# Editing a minibinder against a DUF2218 domain protein

Target, a DUF2218 domain-containing protein from Alphaproteobacteria: MTKTIATVPTEHGWKYVQQLCKHWSHKLEVDLGDQKGTVKFDNAIAVMTCDEAGLTVTIEAESEDLLERFKGVVSSHLDRFAFREAPLPFDWKPA

Starting design, an 88-residue minibinder: QNFGGNMSVEEIQKLFAKLMKELEDEGEEGLEEFKEEYFDALDEYEEEGKTPKAARKFIKKAKKALKKYYPKNKSAQALARILERNLQ

The site combined aromatic and basic side chains, and the binder met it with two helices. From the first, Met20, Lys21 and Glu24 lay against the target's loop residue Phe83, while Glu24 and Asp25 formed salt bridges with target Arg84. From the second, Phe39 covered target Arg80 and Phe81, Leu42 and Glu46 also met Arg80, and Asp43 made polar contacts with target His23, Lys27, His77 and Arg80.

All structures and outcomes here were computed, and none was tested experimentally. Each design was made from, and compared with, the best one so far, the incumbent.

## Glu24Tyr

Glu24Tyr ranked far lower than the starting design, and no reliable complex emerged. The glutamate had both touched target Phe83 and paired with Arg84. Tyrosine could in principle pack on a ring, but it has no charge to offer the arginine.

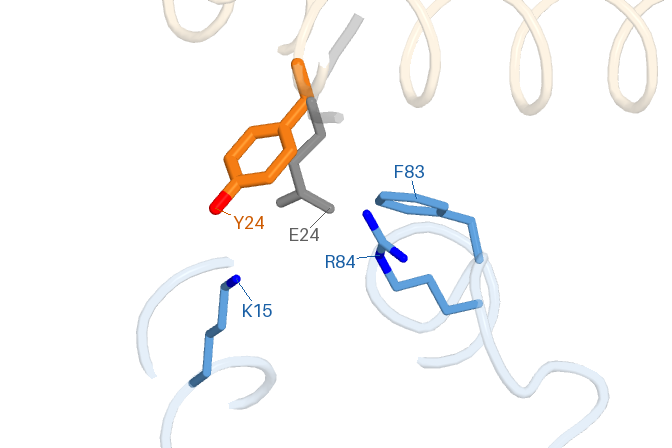
Glu24Tyr beside target Lys15, Phe83 and Arg84, with the old side chain gray, the new one orange and target residues blue. In every panel, a dashed line is a polar contact in that particular model; the text follows the consensus of the predictions, so the two can differ.

## Glu24Leu

Glu24Leu was also predicted to weaken binding sharply, leaving the binder's placement uncertain. With both an aromatic and an aliphatic replacement faring badly, the lost carboxylate was the likeliest cause.

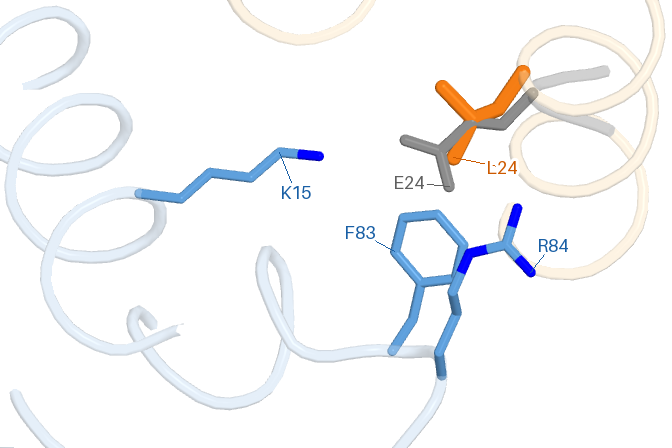
Glu24Leu with target Lys15, Phe83 and Arg84.

## Glu24Tyr, Phe39Tyr and Glu46Gln

Combining Glu24Tyr, Phe39Tyr and Glu46Gln made the modelled interaction much weaker. No dependable pose remained, and the acids that had paired with target Arg84 and Arg80 from positions 24 and 46 were gone. Glu24Tyr alone had done comparable damage, so the other edits could not be judged.

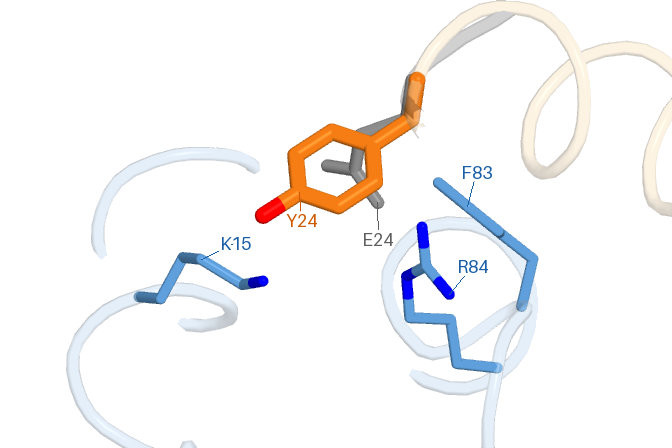
Glu24Tyr near target Lys15, Phe83 and Arg84, with the variant laid onto the earlier design's pose.

## Lys21Val and Asn73His

With Lys21Val and Asn73His, predicted affinity increased, and this design became the incumbent. Valine kept the lysine's contacts with target Phe83 and Arg84 while removing a positive charge beside the arginine, a plausible benefit. Loop position 73 had no consistent target contact before or after, though neither edit was tested alone.

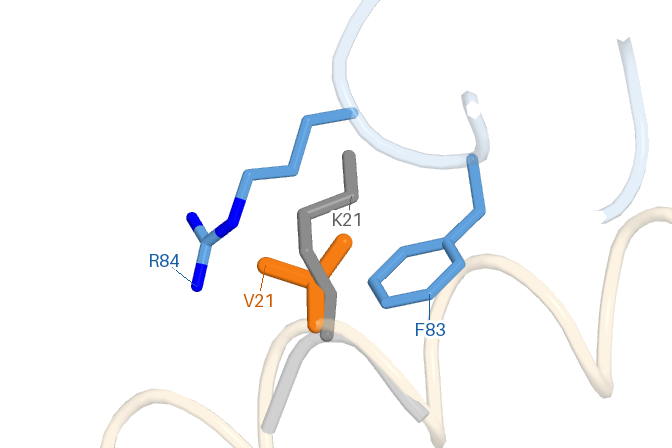
Lys21Val against target Phe83 and Arg84.

## Val21Glu

Val21Glu ranked lower than the new incumbent. The glutamate still touched target Phe83 and Arg84 and even added a salt bridge to the arginine, so the contacts did not explain the loss. Perhaps Arg84, already served by binder Glu24 and Asp25, had little use for another acid.

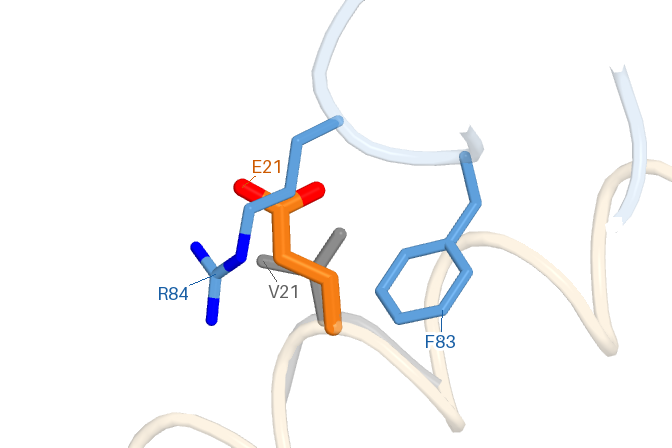
Val21Glu against target Phe83 and Arg84.

## Val21Trp, Asp40Leu and Asp43Met

Val21Trp, Asp40Leu and Asp43Met together were predicted to diminish binding greatly, and the complex could not be modelled with confidence. Asp40 had only grazed target His23 and His26, but Asp43 had hydrogen-bonded to His23 and His77 and paired with Lys27 and Arg80. Methionine could not replace that network, though tryptophan's bulk at 21 may also have hurt.

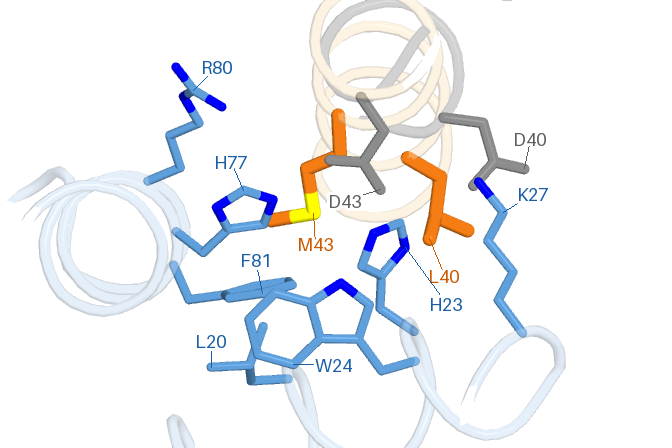
Asp43Met and Asp40Leu among target Leu20, His23, Trp24, Lys27, His77, Arg80 and Phe81.

## Met20Phe, Glu24Tyr and Glu36Tyr

The design with Met20Phe, Glu24Tyr and Glu36Tyr ranked far lower and had no trustworthy pose. In the incumbent, Met20 touched target Phe83, Glu36 hydrogen-bonded to His23, and Glu24 now bridged to Lys15 as well as Arg84. Losing Glu24 could have accounted for the result by itself.

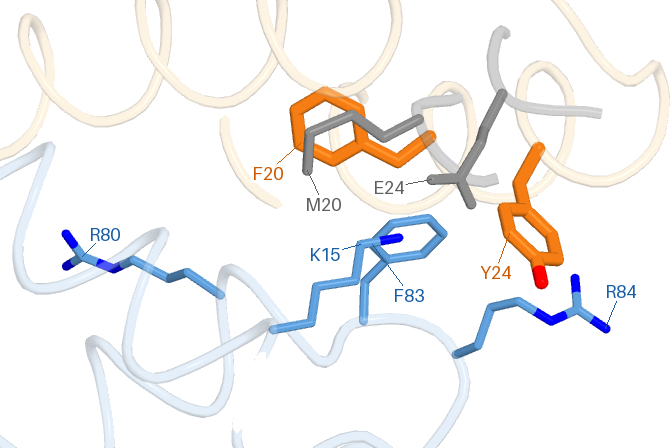
Glu24Tyr and Met20Phe near target Lys15, Arg80, Phe83 and Arg84.

## Phe39Tyr and Leu42Met

Predicted affinity decreased with Phe39Tyr and Leu42Met. Tyrosine stayed against target Arg80 and Phe81 and gained a hydrogen bond to the Arg80 backbone, while methionine kept the leucine's contact with Arg80. The contacts offered no clear reason for the decline, and neither edit could be singled out.

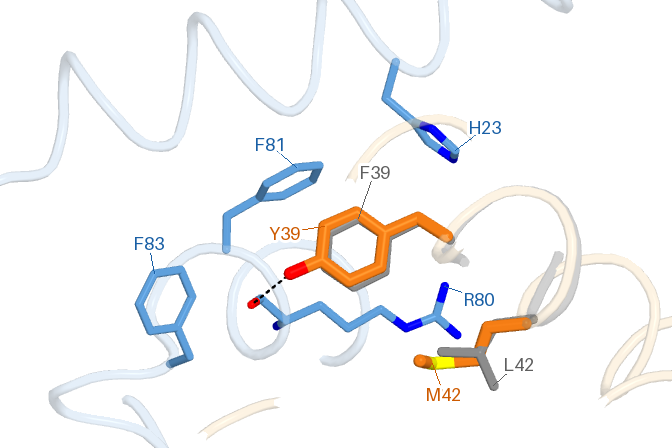
Phe39Tyr and Leu42Met beside target His23, Arg80, Phe81 and Phe83.

## Leu42Val

Leu42Val alone made the modelled interaction much weaker, with no convincing binding arrangement. Leucine had rested against target Arg80. Valine is shorter and less comfortable in a helix, so it may have fallen short of the arginine or unsettled the binder's second helix.

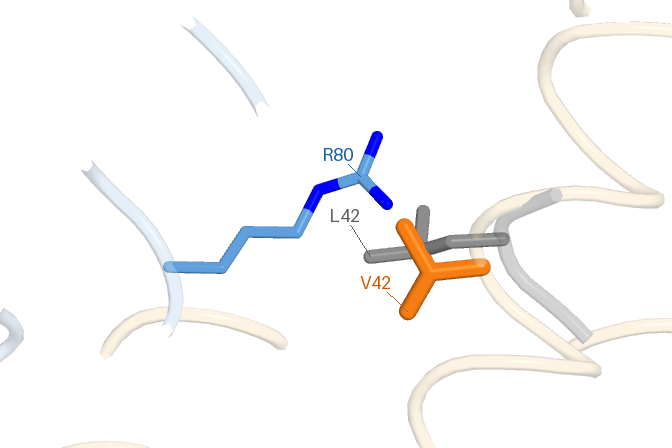
Leu42Val beside target Arg80.

## Met20Tyr, Phe39Gln and Asp43Gln

Met20Tyr, Phe39Gln and Asp43Gln were predicted to weaken binding severely, and the pose became uncertain. The design altered a contact with target Phe83, removed the ring over Arg80 and Phe81, and neutralized the acid between Lys27 and Arg80. Any of these could have contributed.

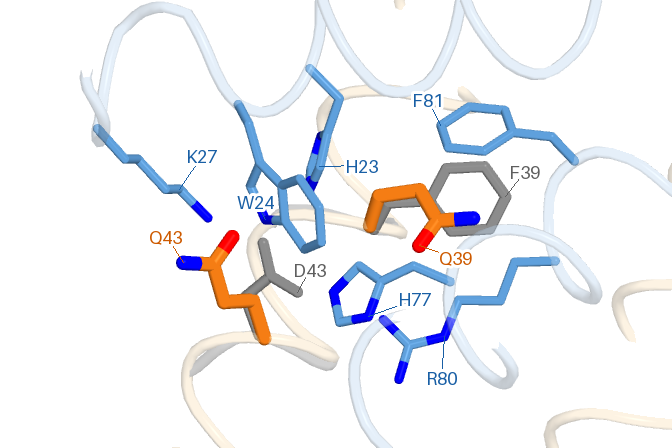
Asp43Gln and Phe39Gln near target His23, Trp24, Lys27, His77, Arg80 and Phe81, with the variant laid onto the earlier design's pose.

## Phe39Trp

Phe39Trp left predicted affinity essentially unchanged, and the incumbent stayed. Tryptophan kept the contact with target Phe81 but no longer lay against Arg80. The position evidently had room for a larger ring, whose extra surface may have offset the lost contact.

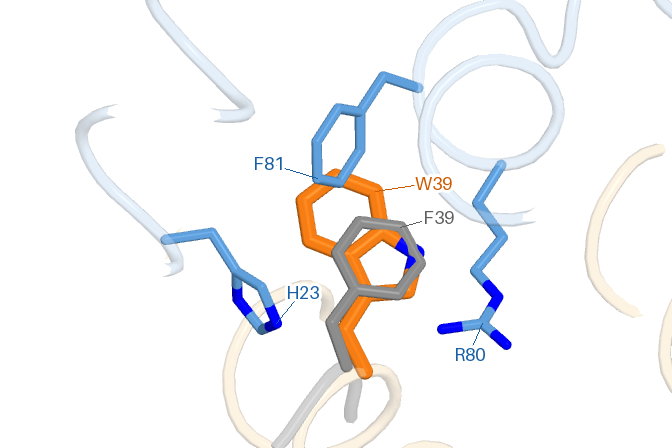
Phe39Trp with target His23, Arg80 and Phe81.

## Phe39Gln

Phe39Gln on its own ranked far lower, without a reliable complex. A flexible, polar side chain presumably could not cover target Phe81 and Arg80 as the ring had. This edit was therefore enough to explain the loss in the earlier triple that contained it.

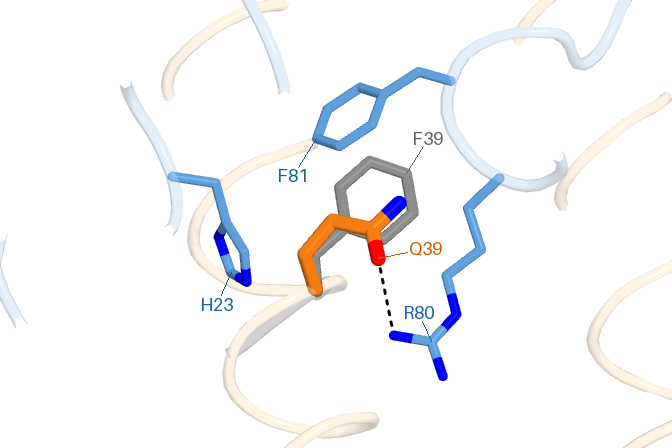
Phe39Gln with target His23, Arg80 and Phe81.

## Phe39Leu and Leu42Arg

The modelled interaction got much weaker with Phe39Leu and Leu42Arg, and the binder found no well-defined position. Both original residues had lain against target Arg80. The pair removed the ring and put a like charge beside that arginine, and either change may have been costly.

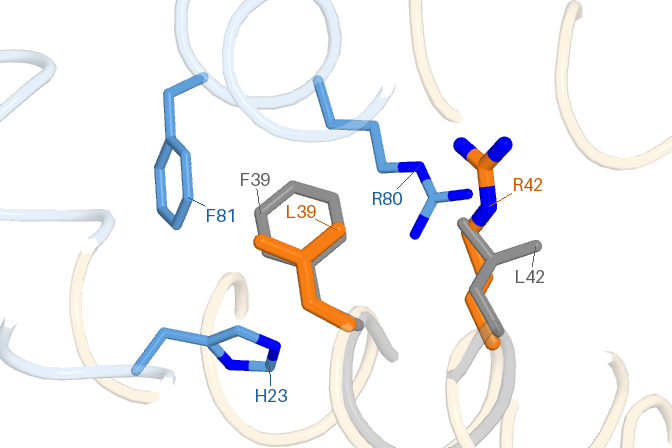
Phe39Leu and Leu42Arg near target His23, Arg80 and Phe81.

## Glu24Leu, Asp25Glu and Phe39Leu

Predicted affinity fell steeply with Glu24Leu, Asp25Glu and Phe39Leu, and no credible pose remained. Position 25 kept the charge that had paired with target Arg84, but the acid at 24 and the ring over Phe81 were both gone. Since Glu24Leu had already been damaging alone, little could be inferred about its companions.

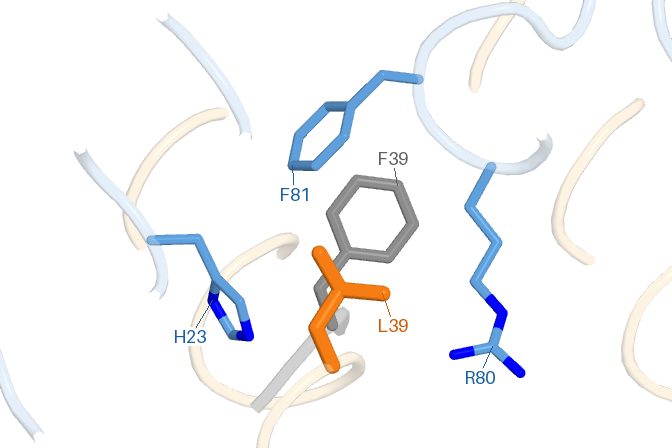
Phe39Leu beside target His23, Arg80 and Phe81.

## Ala17Val and Glu24Leu

Ala17Val with Glu24Leu ranked far lower, again with the placement unresolved. Ala17 had only brushed target Phe83. Whatever a larger side chain offered there, it apparently could not make up for Glu24's salt bridges to target Lys15 and Arg84.

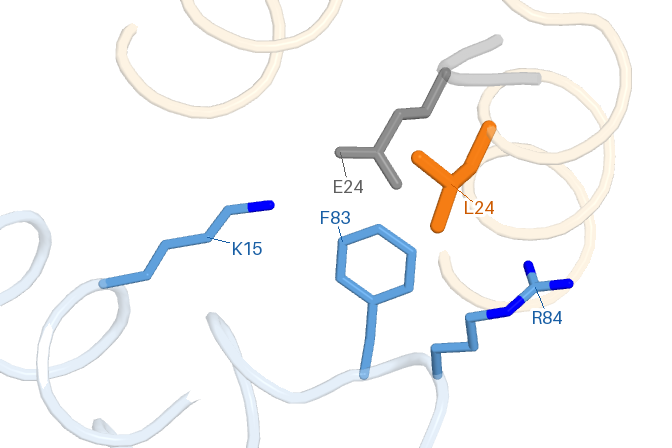
Glu24Leu beside target Lys15, Phe83 and Arg84.

## Lys35Met

Lys35Met was predicted to boost binding greatly and was carried forward as the incumbent. The lysine, on the second helix, had made only glancing contact with target Gln19 and Phe83. Methionine settled against both Phe81 and Phe83. A flexible, nonpolar side chain probably suited those rings better, and it also removed a positive charge facing a basic site.

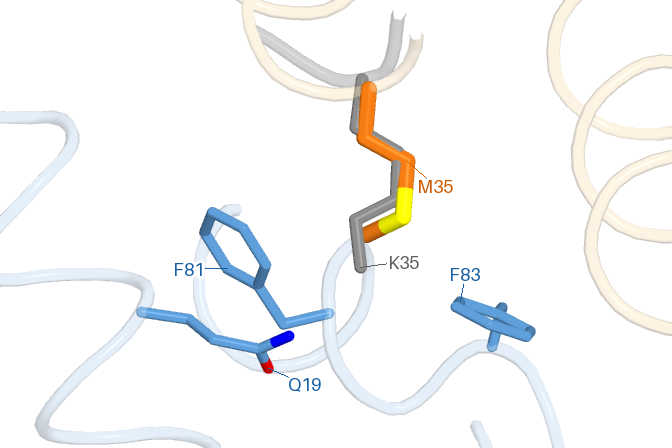
Lys35Met with target Gln19, Phe81 and Phe83.

## Met20Phe, Tyr38Ile and Glu47Ala

Met20Phe, Tyr38Ile and Glu47Ala were together predicted to strengthen binding further, giving a new incumbent. Phenylalanine kept the contact with target Phe83, now ring against ring, and binder Glu36 gained packing against target His23. Position 38 had no lasting target contact in either form, and Ala47 gave up a salt bridge to target Lys27. The aromatic pairing was an attractive explanation, but no design isolated it.

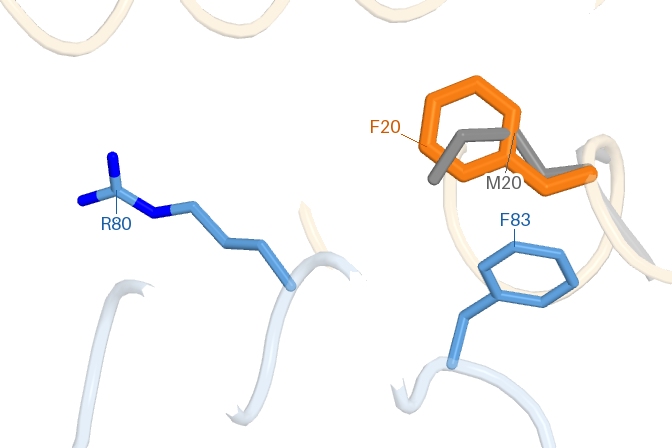
Met20Phe beside target Arg80 and Phe83.

## Phe39Asn, Ile59Arg and Tyr70Phe

The design carrying Phe39Asn, Ile59Arg and Tyr70Phe ranked lower. Asparagine only skimmed target His23, Arg80 and Phe81, where the ring had sat firmly on the latter two. Positions 59, in the third helix, and 70, in a loop, made no regular target contact. Lost packing at 39 was the likely cause, though effects on the binder's fold could not be excluded.

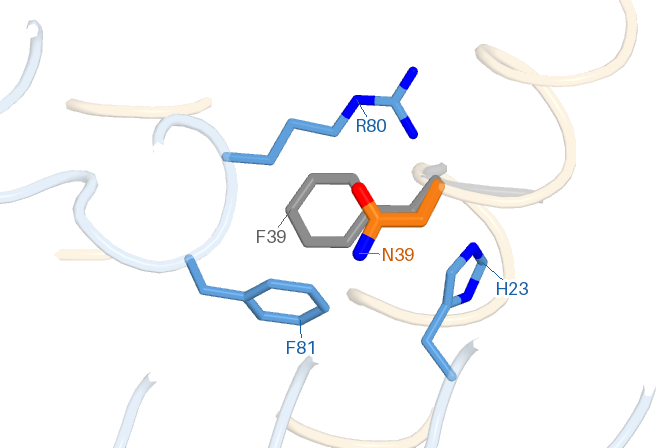
Phe39Asn with target His23, Arg80 and Phe81.

## Phe39Leu and Leu42Tyr

Phe39Leu with Leu42Tyr was predicted to diminish binding greatly. Leu39 touched target His23, His77, Arg80 and Phe81, Tyr42 lay against Arg80 and hydrogen-bonded to it, and binder Gln13 also reached that arginine. However, binder Asp43 and Glu46 both lost their salt bridges to Arg80. The new contacts seemed a poor exchange for those charge pairs.

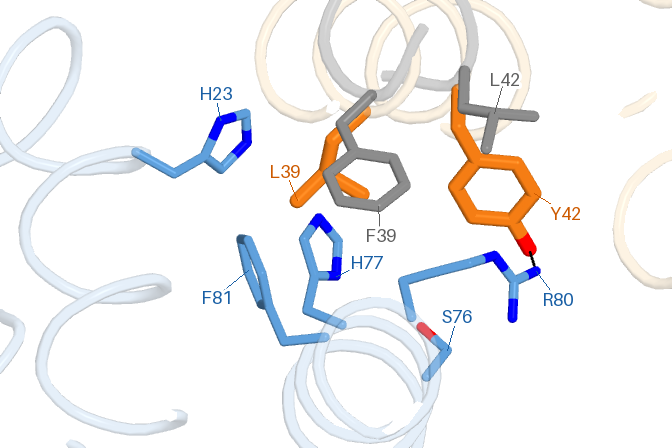
Phe39Leu and Leu42Tyr among target His23, Ser76, His77, Arg80 and Phe81.

## The final design and what the target wants

The best design overall carried Met20Phe, Lys21Val, Lys35Met, Tyr38Ile, Glu47Ala and Asn73His. It ranked far higher than the start, with a confidently predicted interface.

Final sequence: QNFGGNMSVEEIQKLFAKLFVELEDEGEEGLEEFMEEIFDALDEYEAEGKTPKAARKFIKKAKKALKKYYPKHKSAQALARILERNLQ

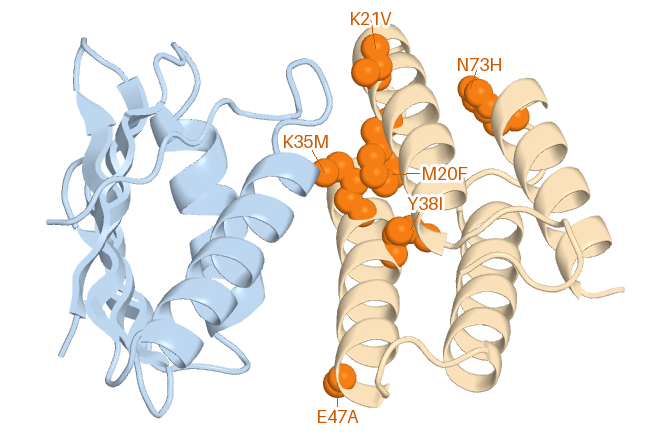
The final complex, with the target pale blue, the binder pale orange and side chains that differ from the start as orange spheres.

The predictions favored nonpolar cover for target Phe81 and Phe83. Methionine at binder position 35 gave the clearest gain from a single edit. Position 39 did best with phenylalanine or tryptophan, while Phe20 and Val21 were supported as parts of combined edits. Leucine was preferred at 42, against target Arg80.

Around that patch, the predictions favored acids facing the target's basic residues. Glu24, paired with target Lys15 and Arg84, had the strongest evidence. Asp43 and Glu46 held Arg80, with Asp43 also reaching His23, His77 and Lys27, though neither was edited alone. In the final model, binder Asp25, Glu32, Glu36 and Asp40 completed the rim at target Arg84, Lys22, His23 and Lys27, respectively.

The changes to avoid, by these predictions, were replacing Glu24 with a hydrophobic residue, putting a polar amide at 39, shortening Leu42 and disturbing the salt bridges to target Arg80. An added salt bridge or hydrogen bond was no guarantee of a higher rank.